The target was an M15 family metallopeptidase from Methylocystis, or possibly one domain of it, with this sequence: MTLWPKQSECAAFYGDPRGAYGLANATWEARSLVYISPPYRIFFLGKPARMRVHKKCADAFMAWLEAVWANSGKDPKVIKDWGMDNYGGGYNFRLMTGGRAISMHGYGCAADFDAPRNGWRDRTPHFATLREQIVKPFLALGGVWGGDWDGDGDSLDERSCDGMHYQFARLG

The starting design was a minibinder of 74 residues: MTAEERFDKLREELRELLQEFQGSSSVDPEFYALASKFLDYVDRKSSDDADEFLDPSDYFKLQRIVEYLRARRQ

This is the structural model for those sequences.
Amino acid sequence: MTLWPKQSECAAFYGDPRGAYGLANATWEARSLVYISPPYRIFFLGKPARMRVHKKCADAFMAWLEAVWANSGKDPKVIKDWGMDNYGGGYNFRLMTGGRAISMHGYGCAADFDAPRNGWRDRTPHFATLREQIVKPFLALGGVWGGDWDGDGDSLDERSCDGMHYQFARLG
Amino acid sequence: MTAEERFDKLREELRELLQEFQGSSSVDPEFYALASKFLDYVDRKSSDDADEFLDPSDYFKLQRIVEYLRARRQ
Repeated sequence: MTLWPKQSECAAFYGDPRGAYGLANATWEARSLVYISPPYRIFFLGKPARMRVHKKCADAFMAWLEAVWANSGKDPKVIKDWGMDNYGGGYNFRLMTGGRAISMHGYGCAADFDAPRNGWRDRTPHFATLREQIVKPFLALGGVWGGDWDGDGDSLDERSCDGMHYQFARLG
Repeated sequence: MTAEERFDKLREELRELLQEFQGSSSVDPEFYALASKFLDYVDRKSSDDADEFLDPSDYFKLQRIVEYLRARRQ
């Protein structure tokens, strides 16, 4: 199992994505990011999409989505019902609201799914009902789910709960 | 609103903002050139790949550039 960096270690592990004007560094983008094609179709705002992620966690994202696909019985209707075809984005360079910290999406190590049923500060995210099928396969790869940041089954009450969010970076 | 409609609205807004700031000292020339090149890129991609595929990172970058210019309008 890969030991992913703490959030504070992401610049050392994934490289520093910062560029000028609040945009990402183009050299880092070209060197660090890859497109992956999940084993099933995903959609961003209703249009077919690809995932763009950091090359260092690309295989892990693929392994997760292959497990999700297998757990669905390879049925696109089940995937849709689960919300795992409703992609919210992967790589997205931006600073965190109110701070200078880079969003984990800004390193290419995070992806969002099914925002409508797994919203920020939603204490009852849809994915909490799908732990075996979706969340646990991600945790088994060493990832962290935003619906339960510390993995104790209790973070659903936290004000920073973000059930759409999956990342290959640890708290700290 | 569909992804295509959202993308098209931002792309057209970027076009309008760049026309508004043409020759303006309110925007760093290096940024203006970067934004212009990105508009050319997304125009070509929209023309070549209109029905198959949206790259969300292009959408997010377009948002970022438009927000930057909006902040300089006033």

The site was built largely from the target's strands and loops. The binder's third helix laid Pro56, Tyr59 and Phe60 against target Phe44, and the loop leading into that helix ran alongside target residues Lys47 to Arg50. The binder's first helix reached target Leu45 and Lys47, while another group of binder side chains gathered around target Tyr21 and Leu23.

Every structure and effect described here came from computational prediction, not measurement. Each round made one or two replacements in the best design so far, which I'll call the incumbent.

In the first round, swapping in tyrosine in place of Phe53 left the design a roughly equal binder, by prediction. In the binder's loop, the phenylalanine had rested against target Pro48, Ala49 and Arg50, whereas the tyrosine only grazed target Lys47. That suggested the ring's packing there was dispensable. The starting design stayed on.

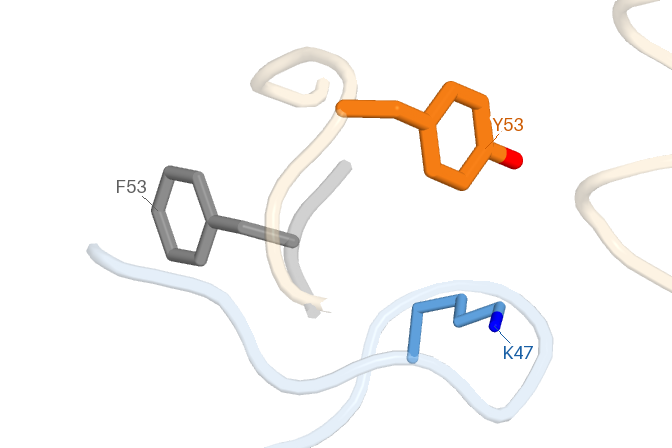
Tyrosine (orange) in place of Phe53 (gray), with target Lys47 in blue and the old binder laid onto the new pose. These views use one predicted model apiece and draw its polar contacts as dashes; the description keeps to bonds found in a majority of the models.

After round two put leucine in place of Glu30, in the binder's second helix, the predicted affinity was about the same. The glutamate had both touched target Tyr21 and hydrogen-bonded to it. Leucine kept the contact but could not make the bond, which apparently counted for little. The replacement was not kept.

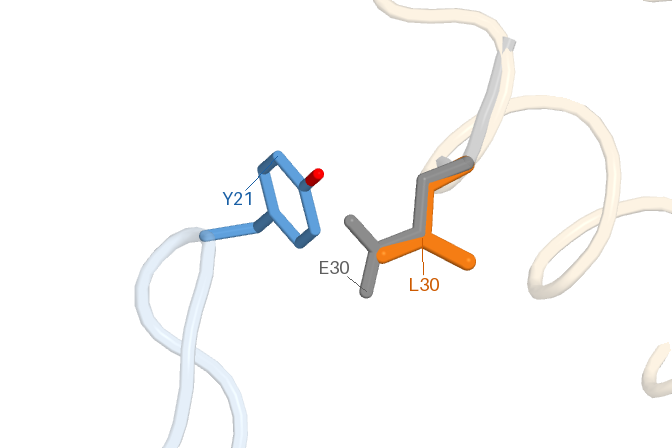
Leucine in place of Glu30, beside target Tyr21.

Round three tried aspartate in place of Glu52, and in the model this variant seemed to bind more strongly than the incumbent. This loop residue had just brushed target Lys47 and Pro48, and now brushed only Lys47, while binder Tyr59 lost contact with target Leu45. Those contacts did not explain the gain, though the shorter acid may have suited the loop's shape. Asp52 was carried forward.

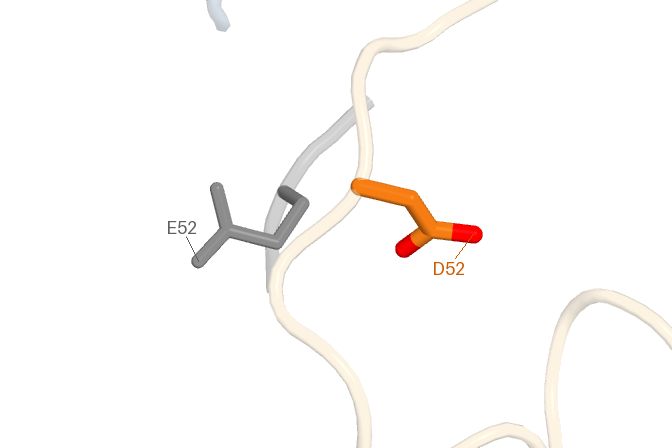
Aspartate in place of Glu52, with no target residue near enough to be drawn.

Round four combined leucine in place of Phe31 with alanine in place of Pro56, and the computed effect on binding was a reduction. Leucine still met target Tyr21. The proline, at the start of the third helix, had fitted against target Phe44, Ala49 and Tyr87, but alanine reached only Phe44. Binder Tyr59 regained target Leu45, yet backbone hydrogen bonds vanished between binder Ala3 and target Leu45, and between binder Leu54 and target Arg50. Losing the rigid proline ring was a plausible cause, though not an isolated one. Both replacements were dropped.

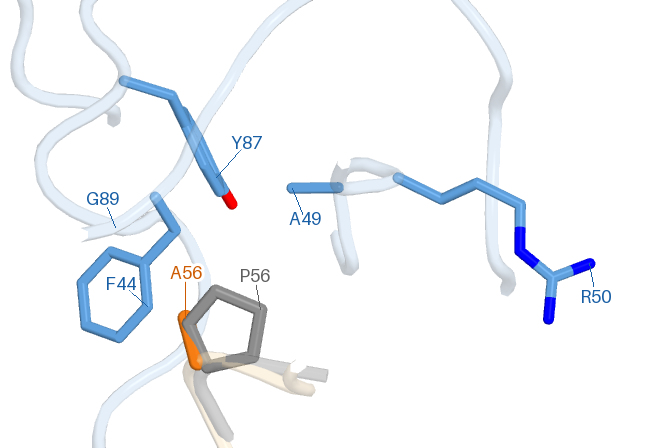
Alanine in place of Pro56, among target Phe44, Ala49, Arg50, Tyr87 and Gly89.

In round five, aspartate in place of Glu4 and glutamate in place of Phe53 were together predicted to be beneficial. In the first helix, Asp4 preserved the salt bridge to target Lys47. Glu53 lay against target Pro48, Ala49 and Arg50 as the ring had, and perhaps its negative charge suited that arginine, although no salt bridge appeared. Binder Ala3 lost its backbone bond to target Leu45, and a close approach of like charges between binder Arg64 and target Arg94 went away. Neither replacement could take the credit alone, and both entered the incumbent.

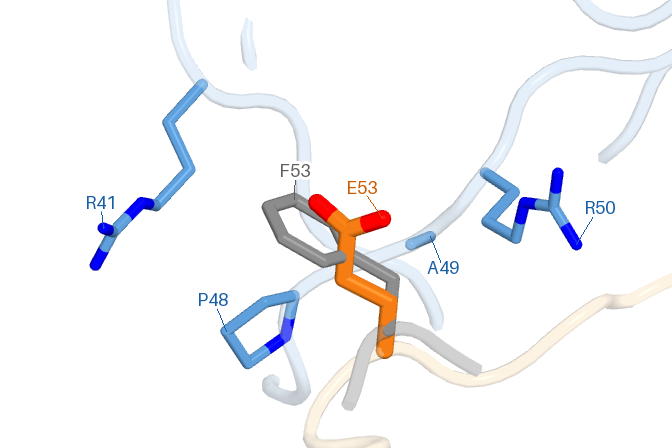
Glutamate in place of Phe53, with target Arg41, Pro48, Ala49 and Arg50.

Round six, with tyrosine in place of Pro56, was expected to leave a far weaker binder. The tyrosine kept target Phe44 and Tyr87, gave up Ala49, and reached target Arg52, Gly89 and Gly90, even hydrogen-bonding to Tyr87 and the Arg52 backbone. But binder Glu53 came away from target Pro48 and Ala49. My reading was that the bulky ring displaced the neighbouring loop, at a cost its new contacts could not repay. Proline stayed.

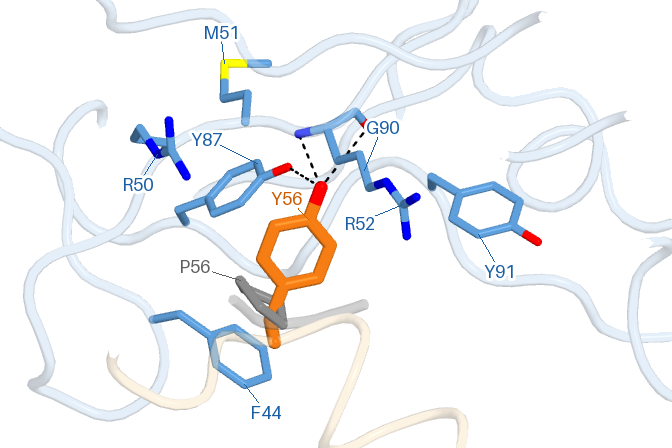
Tyrosine in place of Pro56, with target residues including Phe44, Arg52, Tyr87 and Gly90.

After round seven put lysine in place of Arg70 and glutamine in place of Arg73, the modelled affinity was essentially unchanged. Both positions lay toward the end of the third helix, with no lasting target contact before or after, which was presumably why even removing a charge made little difference. The incumbent stood.

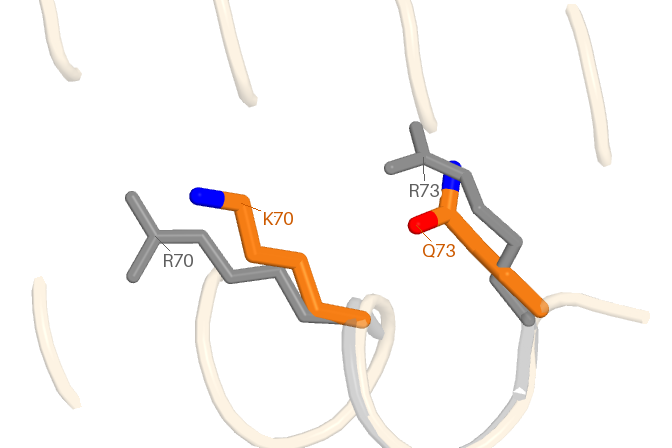
Lysine in place of Arg70 and glutamine in place of Arg73, with no target residue close enough to show.

The round eight variant, with isoleucine in place of Leu34, seemed by prediction to bind about as strongly as the incumbent. From the second helix, leucine had leaned on target Leu23, and isoleucine leaned on target Tyr21 instead. Trading one hydrophobic contact for another looked like an even exchange, and Leu34 remained.

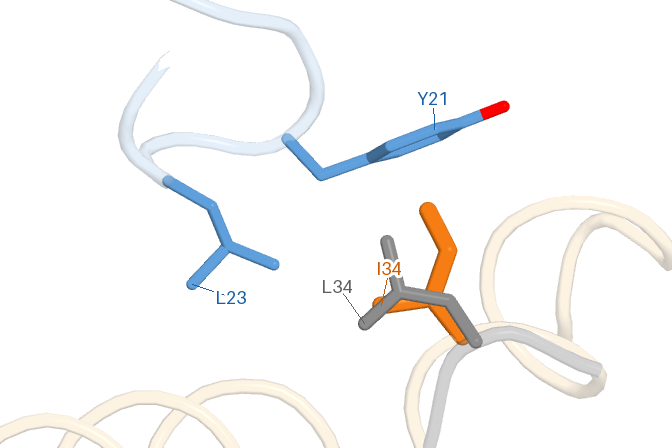
Isoleucine in place of Leu34, near target Tyr21 and Leu23.

Round nine put phenylalanine in place of Tyr59 and leucine in place of Phe60, and the computed effect on binding was a large reduction. Phe59 held on to target Phe44 and added target Leu45. Phe60 had spanned target Phe44, Gly89 and Asn92, but leucine retained only Asn92, and binder Leu34 also lost target Leu23. The broad ring at position 60 probably covered a surface that leucine could not, though the lost hydroxyl at 59 might also have mattered. Neither replacement was kept.

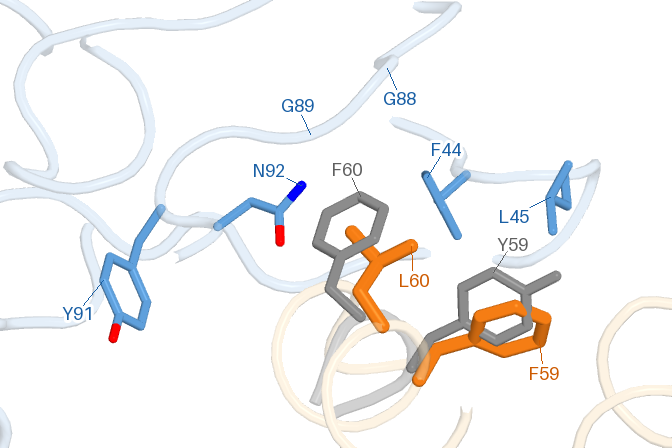
Phenylalanine in place of Tyr59 and leucine in place of Phe60, with target residues including Phe44, Leu45, Gly89 and Asn92.

In round ten, methionine in place of Phe31 was predicted to be neutral for binding. The flexible side chain kept the second helix's contact with target Tyr21 and extended to target Leu23. So this position seemed to accept a hydrophobic residue without an aromatic ring. The incumbent kept its phenylalanine.

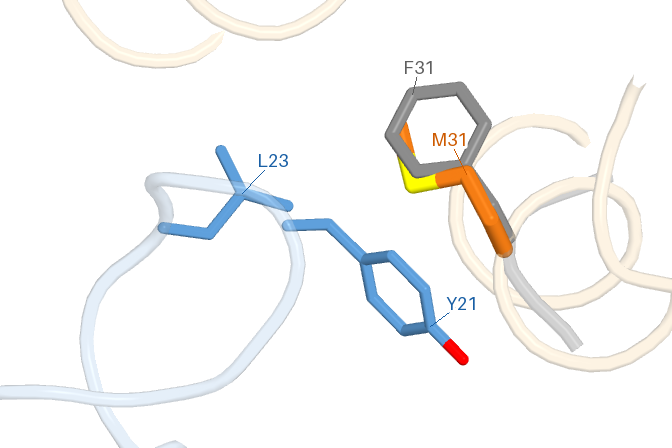
Methionine in place of Phe31, beside target Tyr21 and Leu23.

Round eleven swapped in glutamate in place of Asp55 and serine in place of Ile65, leaving a much weaker binder in the model. In the loop, Asp55 had hydrogen-bonded to target Tyr35, while the longer glutamate touched target Tyr35 and Arg50 without that bond. In the third helix, the small, polar serine lost isoleucine's hold on target Leu23. Binder Phe31 picked up that leucine, and binder Glu53 lost target Arg50. Either the missing bond or the missing hydrophobic bulk could have been responsible, and both replacements were discarded.

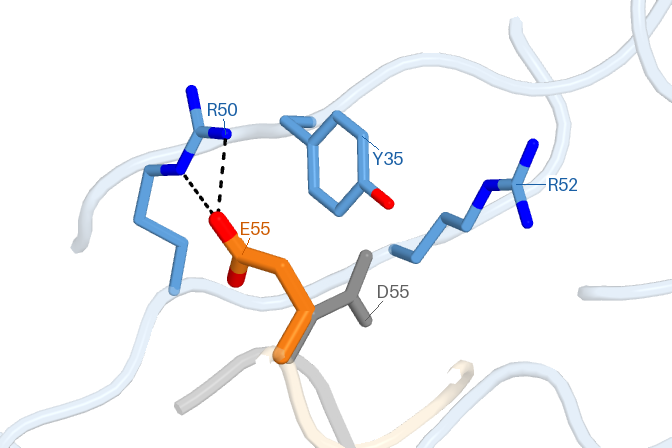
Glutamate in place of Asp55, with target Tyr35, Arg50 and Arg52.

After round twelve put aspartate in place of Glu30, the expected affinity was about the same. The shorter acid lost the hydrogen bond to target Tyr21 and scarcely reached that residue, and the positive charges of binder Arg64 and target Arg94 drew close again. As with leucine here, the bond appeared expendable. Glu30 stayed.

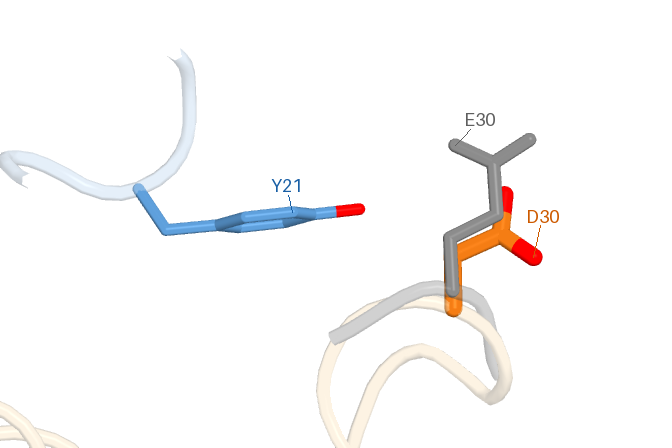
Aspartate in place of Glu30, near target Tyr21.

With leucine in place of Lys61, the round thirteen variant seemed, as modelled, to bind less strongly than the incumbent. This third-helix lysine had lightly touched target Glu29, whereas leucine grazed target Leu23. Binder Ser57 lost target Tyr91, binder Arg6 gained target Leu45, and binder Lys45 no longer sat near the like charge of target Arg50. A loose attraction to Glu29 may have been lost, though such faint contacts left that uncertain. The lysine was retained.

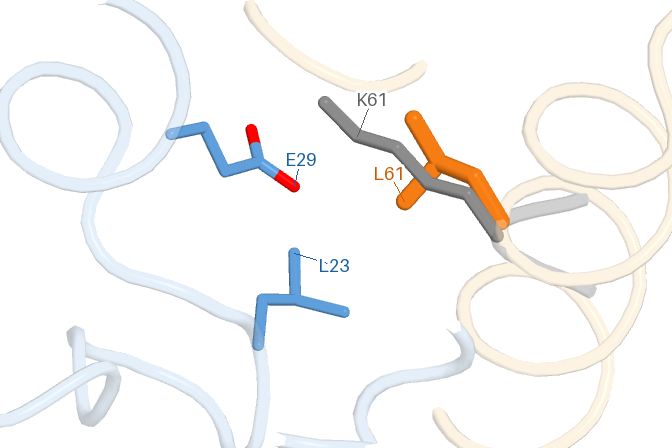
Leucine in place of Lys61, with target Leu23 and Glu29.

Round fourteen paired alanine in place of Glu16 with aspartate in place of Glu30, and the predicted effect on binding was neutral. Position 16, in the first helix, had no steady partner on the target either way, and Asp30 again traded the hydrogen bond to target Tyr21 for a glancing touch. Neither glutamate looked essential, and the incumbent was unchanged.

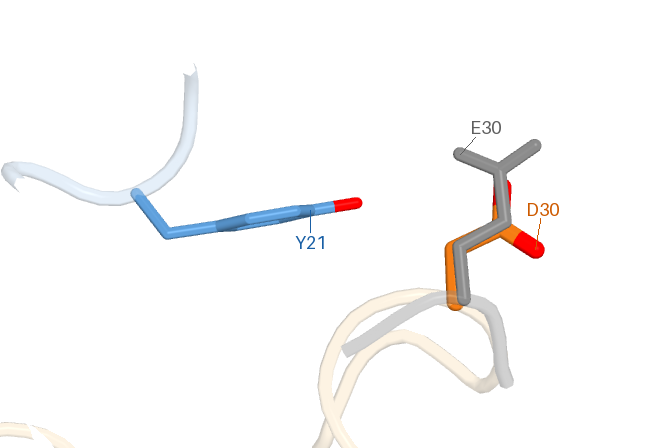
Aspartate in place of Glu30 in the paired variant, with target Tyr21.

In round fifteen, glutamate in place of Asp52 and glutamate in place of Lys61 were predicted to be severely detrimental. Beforehand, Asp52 had skimmed target Lys47 and Pro48, and Lys61 had skimmed target Glu29. Afterwards the binder could not be placed reliably, so there were no new contacts to read. One replacement undid an earlier gain, and the other may have set up repulsion with Glu29, but their shares could not be separated. Both were rejected.

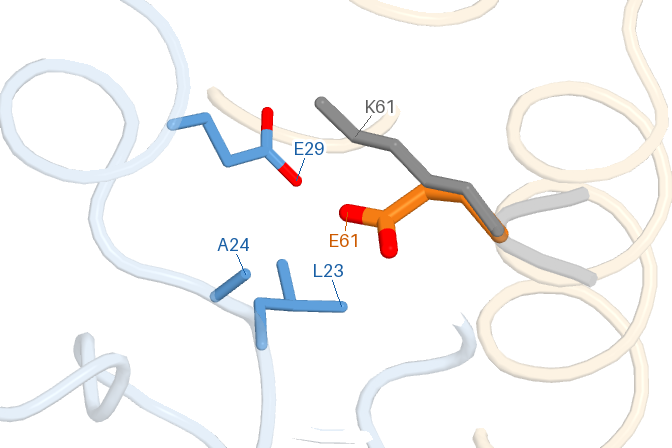
Glutamate in place of Lys61, with target Leu23, Ala24 and Glu29.

The best design overall was therefore the incumbent from round five: MTADERFDKLREELRELLQEFQGSSSVDPEFYALASKFLDYVDRKSSDDADDELDPSDYFKLQRIVEYLRARRQ

It carried aspartate in place of Glu4, aspartate in place of Glu52 and glutamate in place of Phe53. Its predicted binding was far better than the starting design's, and its interface was modelled with confidence.

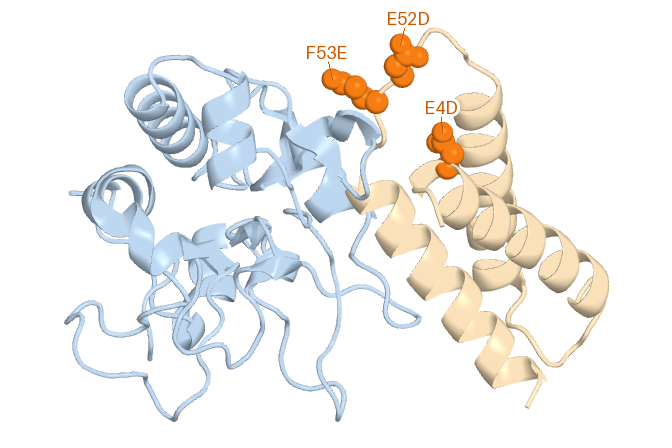
The final complex, with the target in pale blue, the binder in pale orange and the side chains that differ from the start as orange spheres.

So what did this target want from a binder? Around target Phe44, the predictions favored a compact proline at binder position 56, followed by the aromatic pair Tyr59 and Phe60. Along the target's stretch from Lys47 to Arg50, they favored an acidic binder loop with Asp52 and Glu53, in which Leu54 made backbone hydrogen bonds and Asp55 bonded to target Tyr35. An acid at binder position 4 paired with target Lys47. They also favored keeping binder Lys61 near target Glu29 and the hydrophobic Ile65 on target Leu23, although the evidence for positions 4, 55, 59, 60 and 65, and for Glu53, came only from paired replacements.

Binder positions 30, 31 and 34, facing target Tyr21 and Leu23, tolerated the single replacements tried, and changes away from the interface gained nothing. The predictions argued against a bulky ring at 56 and against losing the positive charge at 61. With less certainty, they also argued against lengthening the acid at 55 and against shrinking the side chains at 56, 60 and 65.